Mutants of a nanobody against an Acetobacteraceae monooxygenase

The target is an antibiotic biosynthesis monooxygenase from Acetobacteraceae.

Target sequence: MAGELTVIAELSIPPENREKFLEMCAYDSKHSNADEPDCHSFDVMTSNEDPNLIVLVEIYRDQAAFDVHLKTPHFQKFAEAVKTLGAKENNVRFFTRTAP

Starting nanobody, numbered sequentially along the chain: QVQLVESGGGLVQAGGSLRLSCGASGTILTLPSVGWYRQASGKQRELVASIGLFGKTNYADSVKGRFTISRDNAKNTVYLQMNSLKPEDTAVYYCKALIYAGGRNEDYWGQGTQVTVSS

Predicted complex (target, then binder):
């Protein structure tokens, strides 16, 4: 759809916390899909080259839908896990979907 | 035109406090990673503190324990709380964000806000 917002977050995680971090990524994904009508997808991916590099690809109806996501309890719980598990926020990038 | 806007600077006596704010003008609705930098007269600009979208912070050694960076996602604003200010904190303070706009990532800088700490 034209105008959908894509959010791509890249994070690195200490190896000892990888499995717990992936559980929190899955938690955020599950609740985003279930509890946010305007979250269109939330995919959690691991790098084939670096198992401690995690990428989140999130698609929202628009910026307002992403603003709602940032206020949710599941986002706040995930953000706390980023801090407590020592994840490094490498980048967060925003794209406008122009195709399909 | 996309611009970061700093506010909250001013003149304060040593030991005092100020809170700086960084917001975006234009169509930027989410500040991703934001850094506060400062430049004293005749010196190079230096990183003071940074905060990511998820709230992870980093501080220069010279300000640890005195400065706190925070963000308010509802207001799309990043703050620098500066406590126990010293004359050596006198500088122009700039915020910087890496913002994806118009199909690419670019560094955006504010115009700066003066902080002057008198003894």
């Amino acid at each position: 759809m034209a105008g959908e917002l894509t959010v791509i977050a890249e994070l690195s995680i200490p190896p000892e916390n990888r499995e717990k971090f992936l559980e929190m990524c899955a938690y955020d994904s599950k609740h985003s899909n279930a509890d946010e009508p305007d979250c269109h997808s939330f995919d959690v991916m691991t790098s084939n080259e670096d198992p401690n590099l995690i990428v989140l690809v999130e698609i929202y109806r628009d910026q307002a839908a992403f603003d709602v996501h940032l206020k949710t309890p599941h986002f706040q719980k995930f953000a706390e896990a980023v801090k407590t598990l020592g994840a490094k926020e490498n980048n967060v990038r925003f794209f406008t979907r122009t195709a399909p | 035109q996309v611009q970061l806007v700093e506010s909250g600077g001013g003149l304060v006596q040593a030991g005092g406090s100020l809170r700086l704010s960084c917001g975006a003008s234009g169509t930027i609705l989410t500040l991703p990673s934001v850094g506060w930098y400062r430049q004293a007269s005749g010196k190079q600009r230096e990183l003071v503190a940074s905060i990511g979208l998820f709230g992870k912070t980093n501080y220069a050694d010279s300000v640890k324990g005195r400065f706190t960076i925070s963000r308010d996602n509802a207001k799309n604003t990043v703050y620098l709380q500066m406590n126990s200010l010293k004359p050596e904190d006198t500088a122009v303070y700039y915020c910087k964000a890496l913002i994806y706009a118009g199909g690419r990532n670019e560094d955006y800088w504010g115009q700066g806000t003066q902080v002057t700490v008198s003894s």

Every structure here is modeled, and every verdict on binding is a prediction from those models rather than a measurement.

The first mutant is Gly52→Asn, in the binder's CDR2. Its predicted effect on binding, judged against the starting design as the incumbent, is a reduction. Gly52 only grazes target Glu89, and with asparagine there the binder has no reliable placement on the target. There are thus no new contacts to explain the loss, and glycine stays.

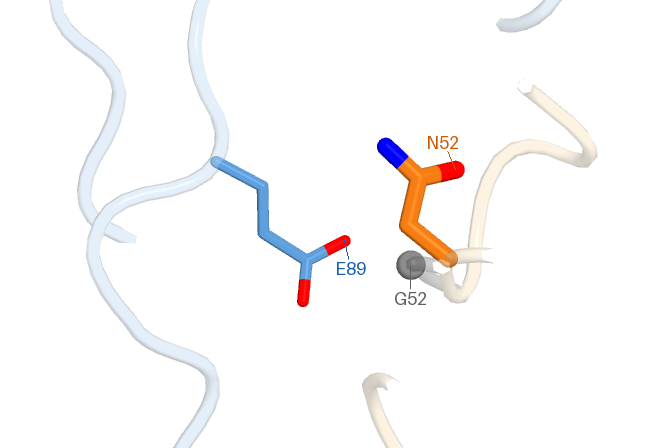
Gly52→Asn beside target Glu89, with the old side chain in gray, the new one in orange and the target in blue. Each close-up shows one of several predicted models, with close polar atoms joined by dashes; a bond that most other predictions lack is treated as absent in the text.

Carrying Leu53→Gly, also in CDR2, the nanobody is predicted to be a much weaker binder than the incumbent. Leu53 rests against target Val92, on a strand, and its backbone hydrogen-bonds to target Glu89. The mutant's position on the target is uncertain. Glycine could still make the backbone bond, so the missing hydrophobic side chain and a floppier loop are the likely costs.

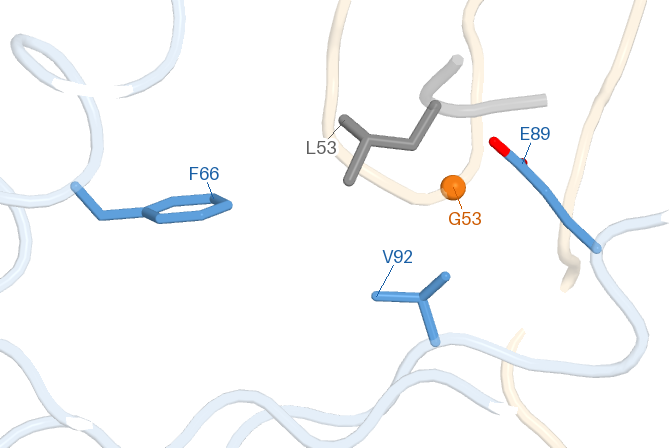
Leu53→Gly with target Phe66, Glu89 and Val92.

Leu53→Asp seems to hurt predicted binding badly, and the model settles on no trustworthy complex. Aspartate is close to leucine in shape, but it would bring a negative charge beside the target's nonpolar Val92 and acidic Glu89. Filling the space is apparently not enough.

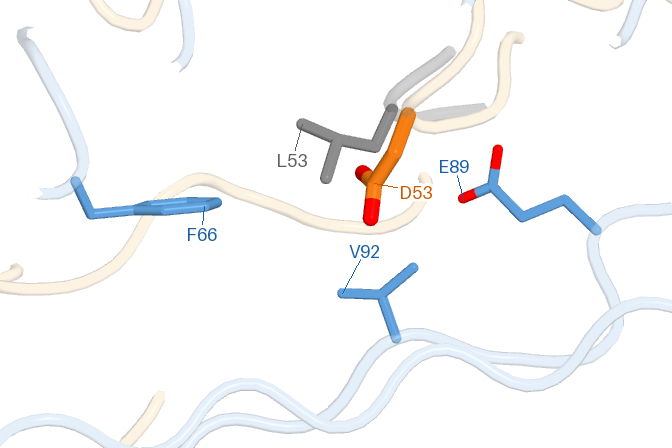
Leu53→Asp, laid onto the incumbent's pose, with target Phe66, Glu89 and Val92.

The computed effect of Phe54→Ile, at the next CDR2 position, is a reduction in binding against the incumbent. The phenyl ring lies among target Leu11, Glu89 and the helical residues Phe75, Phe78, Ala79 and Val82, while its backbone bonds to Glu89. The mutant cannot be placed with confidence. Isoleucine is hydrophobic too, but its shorter, branched side chain probably fills this partly aromatic pocket less well.

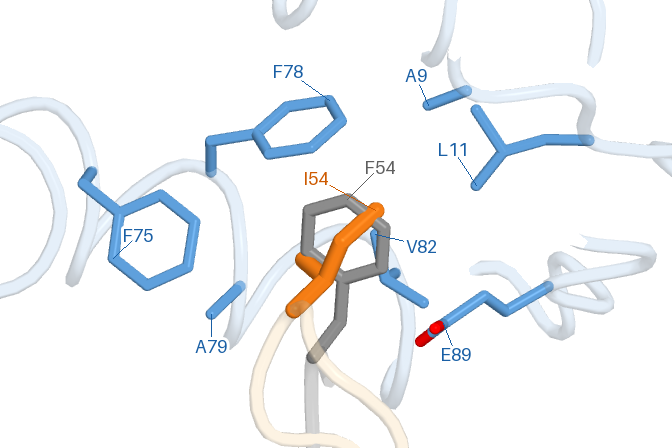
Phe54→Ile among target Leu11, Phe75, Phe78, Ala79, Val82 and Glu89.

Carrying Gly52→Ile, the nanobody is expected to bind more weakly than the incumbent. No dependable complex emerges to compare with glycine's glancing contact on target Glu89. A branched hydrocarbon plausibly has little to offer that charged neighbor.

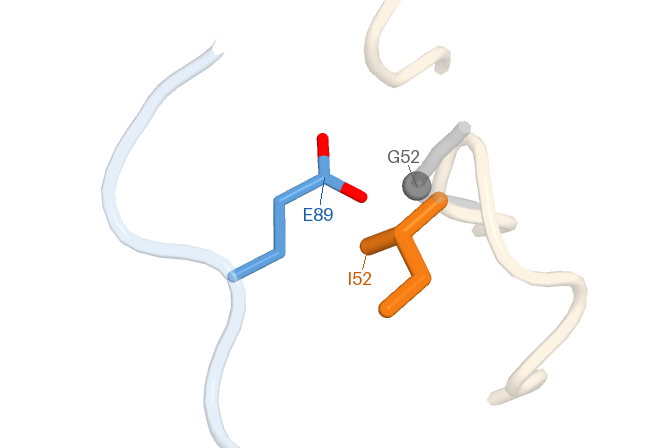
Gly52→Ile beside target Glu89.

Gly52→Pro seems to hurt binding in the model, and again the binder's placement is unresolved. Proline restricts the backbone where glycine leaves it free, and it cannot donate a hydrogen bond to target Glu89. Either property might matter.

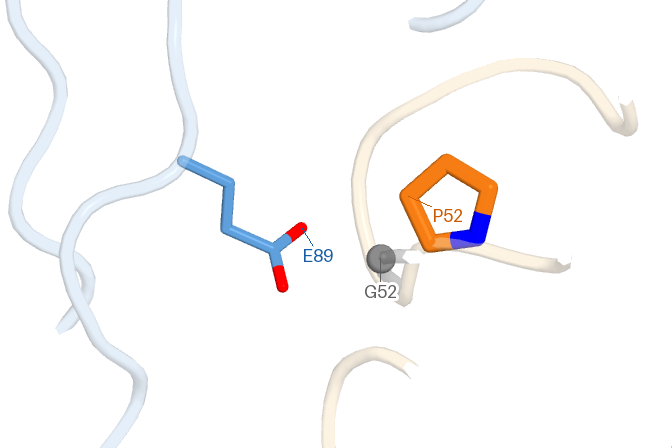
Gly52→Pro beside target Glu89.

The predicted effect of Leu53→Lys on binding, judged against the incumbent, is a large reduction. No credible arrangement replaces leucine's contact with target Val92. Lysine has a hydrocarbon stem, but its charged tip would probably be costly to bury on this nonpolar surface.

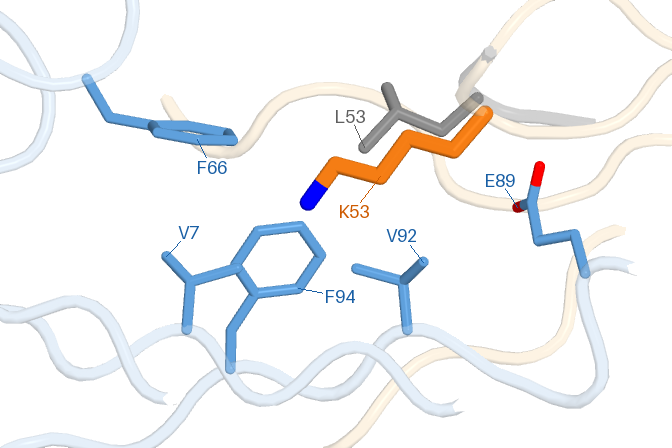
Leu53→Lys, laid onto the incumbent's pose, with target Val7, Phe66, Glu89, Val92 and Phe94.

With Leu53→Arg, the nanobody is predicted to bind far more weakly than the incumbent, and its modeled position is unreliable. A positive charge might look attractive near target Glu89, but Leu53 bonds to that residue through its backbone, while its side chain meets target Val92. Charges of both signs fare poorly here, which suggests that the site needs a nonpolar group. The starting design is still the incumbent.

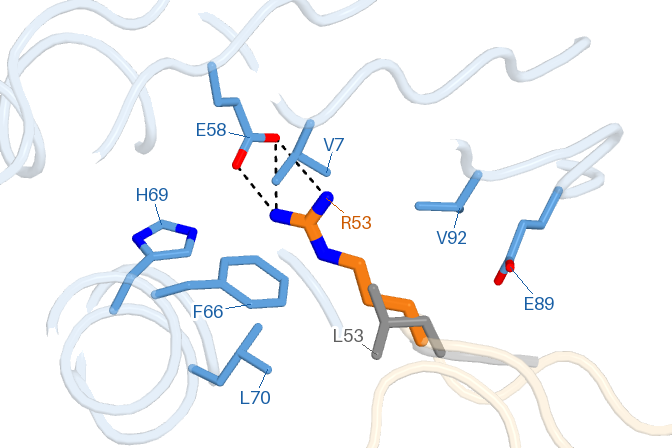
Leu53→Arg with target residues including Glu58, Phe66, Leu70, Glu89 and Val92.

The CDR2 double replacement Gly52→Arg/Lys56→Asn seems to help predicted binding. Arg52 lies against target Glu89, which glycine hardly reached. Lys56 hydrogen-bonded to the backbone of target Ala87, and Asn56 keeps that bond and adds one to the backbone of Glu89. Elsewhere, binder Phe54 gains target Val92 and loses Ala79, binder Thr30 loses its hydrogen bond to target Gln63, and binder Tyr100 leaves target Phe95.

Fuller engagement of Glu89, by a positive side chain and a short amide, plausibly outweighs those losses. The replacements arrive together, so this mutant cannot divide the credit between them. Both are carried into the new incumbent.

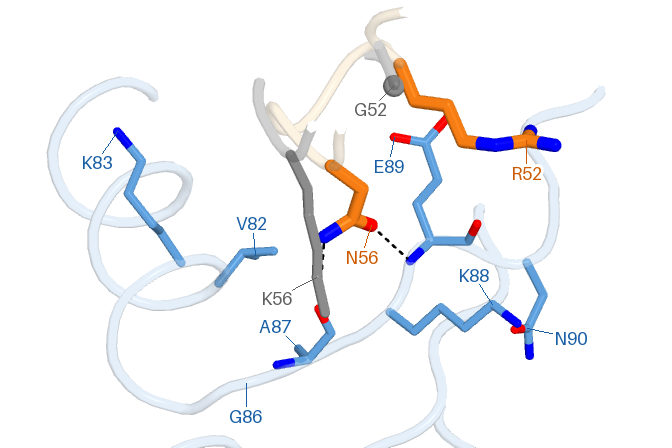
Gly52→Arg/Lys56→Asn with target residues including Ala87, Lys88, Glu89 and Asn90.

The modeled effect of Tyr100→Phe, in CDR3, is an improvement in binding over the incumbent. Both rings contact target Leu5 and Phe94, and both residues bond through their backbone to target Gln63. Phenylalanine also settles against Gln63, as does binder Ile28, while binder Thr30 loses contact with target Leu70. The tyrosine hydroxyl had no evident hydrogen-bond partner on the target, so removing it may make the ring easier to bury. Phe100 joins the incumbent.

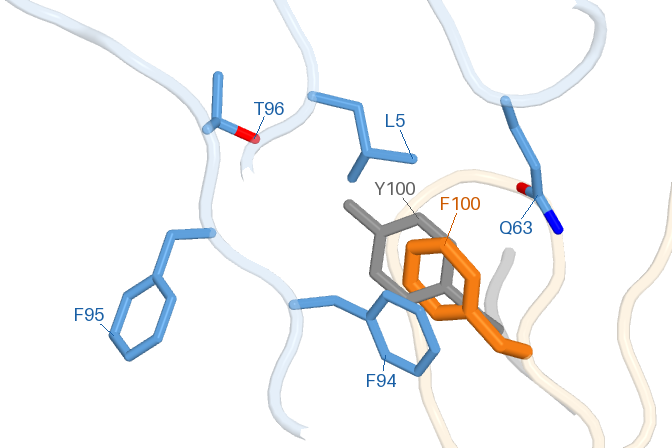
Tyr100→Phe with target Leu5, Gln63, Phe94, Phe95 and Thr96.

Carrying Arg52→Asn, the nanobody is predicted to be a much weaker binder than the incumbent. In the incumbent, Arg52 both lies along target Glu89 and hydrogen-bonds to its backbone, whereas asparagine scarcely reaches it. The binder shifts: its Ile28 leaves target Gln63 and Ala64, and its Pro32 leaves target Phe94. New contacts, including a hydrogen bond from binder Ser33 to Glu89, do not compensate. Since Asn56 is unchanged, arginine appears to matter in its own right, and it stays.

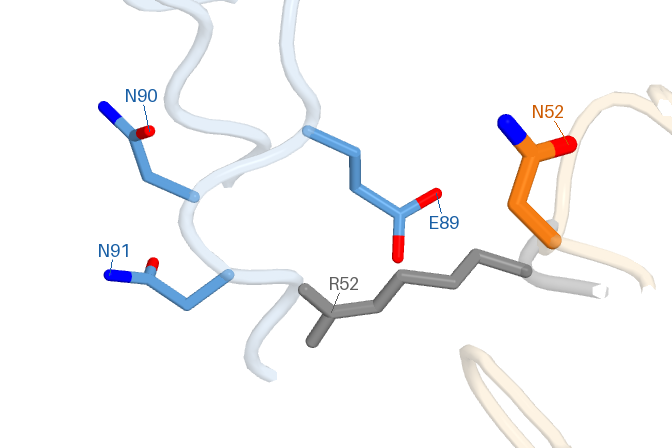
Arg52→Asn with target Glu89, Asn90 and Asn91.

Thr30→Ser, in CDR1, seems to hurt computed binding. The incumbent's Thr30 once more hydrogen-bonds to target Gln63, while serine bonds to Asp67, a turn along the same helix. Binder Ile28 loses target Gln63 and Ala64. In CDR2, Leu53 gains target Phe75 and Phe54 trades target Val92 for Leu11. Threonine's methyl group may help orient the hydroxyl and its loop toward Gln63. Thr30 is retained.

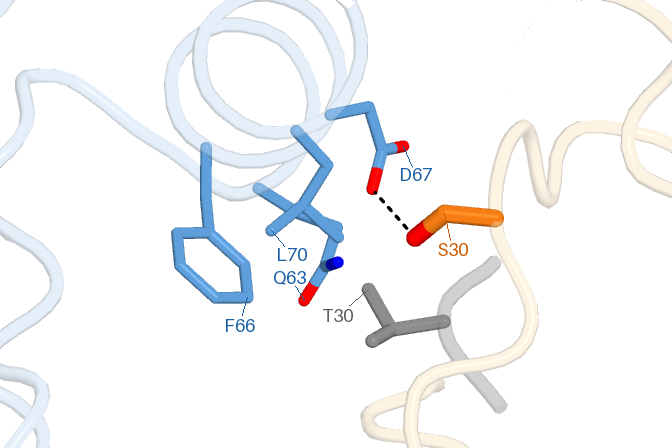
Thr30→Ser with target Gln63, Phe66, Asp67 and Leu70.

The predicted effect of Thr30→Ala/Leu53→Phe on binding, judged against the incumbent, is a large reduction. Ala30 touches target Phe94 but gives up the hydrogen bond to Gln63. Phe53 keeps leucine's contacts with target Phe66, Leu70, Val92 and Glu89, and adds Phe75. Binder Phe54 gains target Leu11 and Ala79, but binder Ile28 comes off Gln63 and Ala64, and binder Asn56 loses its bond to the Glu89 backbone. The missing hydroxyl, the larger ring or both could be responsible, and neither replacement is kept.

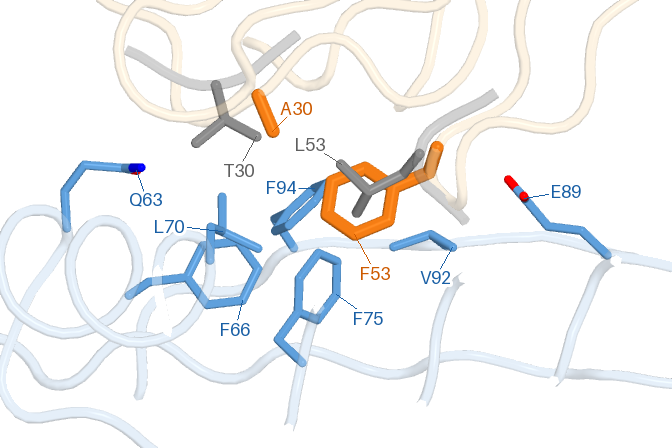
Thr30→Ala/Leu53→Phe with target Gln63, Phe66, Leu70, Phe75, Glu89, Val92 and Phe94.

Carrying Phe54→Trp, the nanobody is expected to be a weaker binder than the incumbent. Tryptophan keeps the phenyl ring's contacts with target Ala9, Phe75, Phe78, Val82, Glu89 and Val92, along with the backbone bond, and also reaches target Leu11, Leu56 and Ala79. These contacts do not explain the loss, though the larger ring may crowd the pocket. Phenylalanine stays, having outperformed both a smaller and a larger hydrophobic residue.

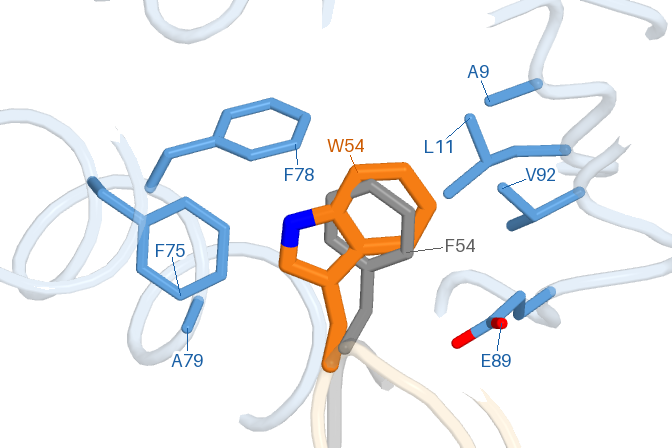
Phe54→Trp among target Ala9, Leu11, Phe75, Phe78, Ala79, Glu89 and Val92.

Arg52→Tyr seems to hurt predicted binding severely. Tyrosine still leans on target Glu89, but the hydrogen bonds to that residue's backbone from binder positions 52 and 56 both disappear. Nonpolar contacts are reshuffled, with binder Phe100 gaining target Phe95 and binder Ile28 losing target Ala64, among others. Bulk alone seems insufficient at position 52, where arginine combines reach, hydrogen-bond donors and positive charge. The incumbent stands.

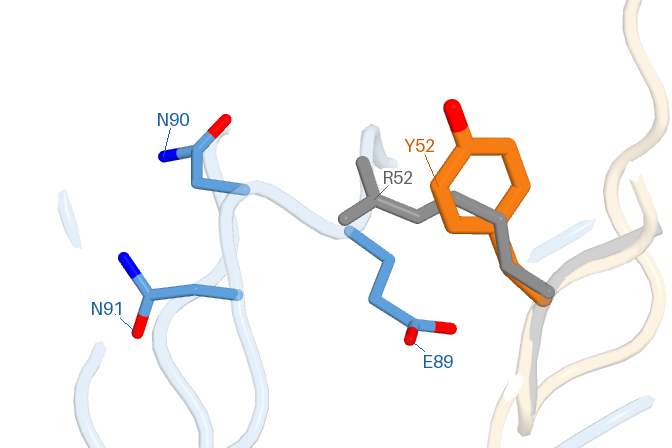
Arg52→Tyr with target Glu89, Asn90 and Asn91.

The computed effect of Pro32→Val, in CDR1, is a large improvement in binding over the incumbent. Proline and valine both sit against target Phe94, so the contacts do not account for the gain. Valine may fit the ring more closely, or the loop may relax without proline's constraint. Val32 is kept.

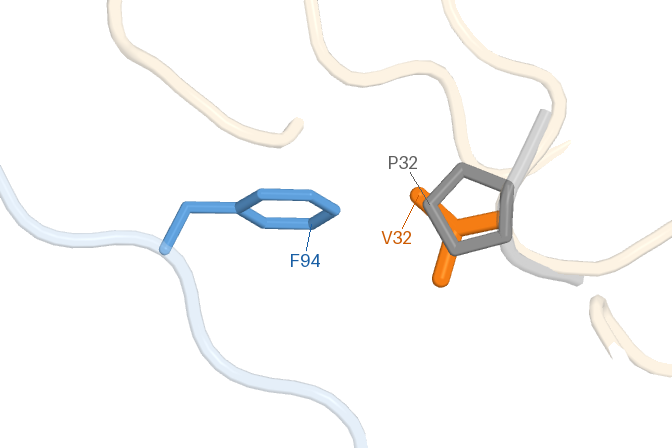
Pro32→Val beside target Phe94.

The best design overall carries Pro32→Val/Gly52→Arg/Lys56→Asn/Tyr100→Phe and is predicted to bind far better than the starting nanobody. Its interface is modeled with confidence, and includes a salt bridge from binder Arg52 to target Glu89.

Final nanobody: QVQLVESGGGLVQAGGSLRLSCGASGTILTLVSVGWYRQASGKQRELVASIRLFGNTNYADSVKGRFTISRDNAKNTVYLQMNSLKPEDTAVYYCKALIFAGGRNEDYWGQGTQVTVSS

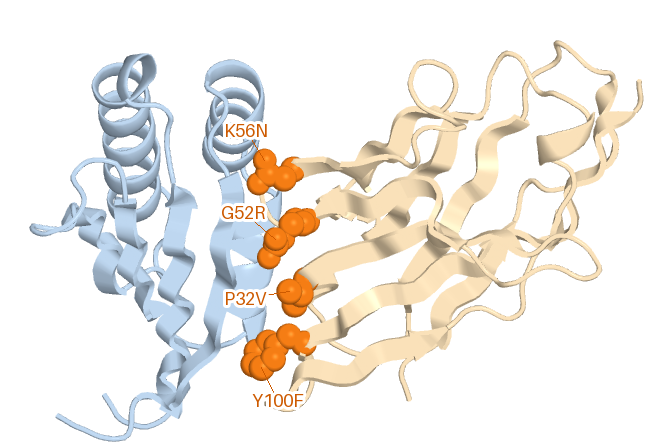
The whole final complex, with the target in pale blue, the binder in pale orange and the side chains that differ from the start as orange spheres.

The predictions favor a binder whose CDR2 combines a fitted hydrophobic pair with polar contacts around target Glu89. Binder Leu53 covers target Phe66, Leu70 and Val92, and binder Phe54 fills the pocket lined by target Phe75, Phe78 and Val82. Both bond to Glu89 through their backbones. On either side, the favored residues are arginine at 52, engaging the charge and backbone of Glu89, and asparagine at 56, bonding to the target backbone at Ala87 and Glu89, although the benefit of Asn56 is never tested alone.

Around target Gln63 and Phe94, the models prefer threonine at binder position 30 for its hydrogen bond, valine over proline at 32, and phenylalanine over tyrosine at 100. Binder Ile28 and framework Asn73 add contacts along the target helix from Gln63 to Leu70, but neither is varied.

The predictions disfavor glycine or a charge at binder position 53, isoleucine or tryptophan at 54, serine at 30, and asparagine, isoleucine, proline or tyrosine at 52. They also disfavor gaining nonpolar contacts at the expense of hydrogen bonds to the backbone of target Glu89.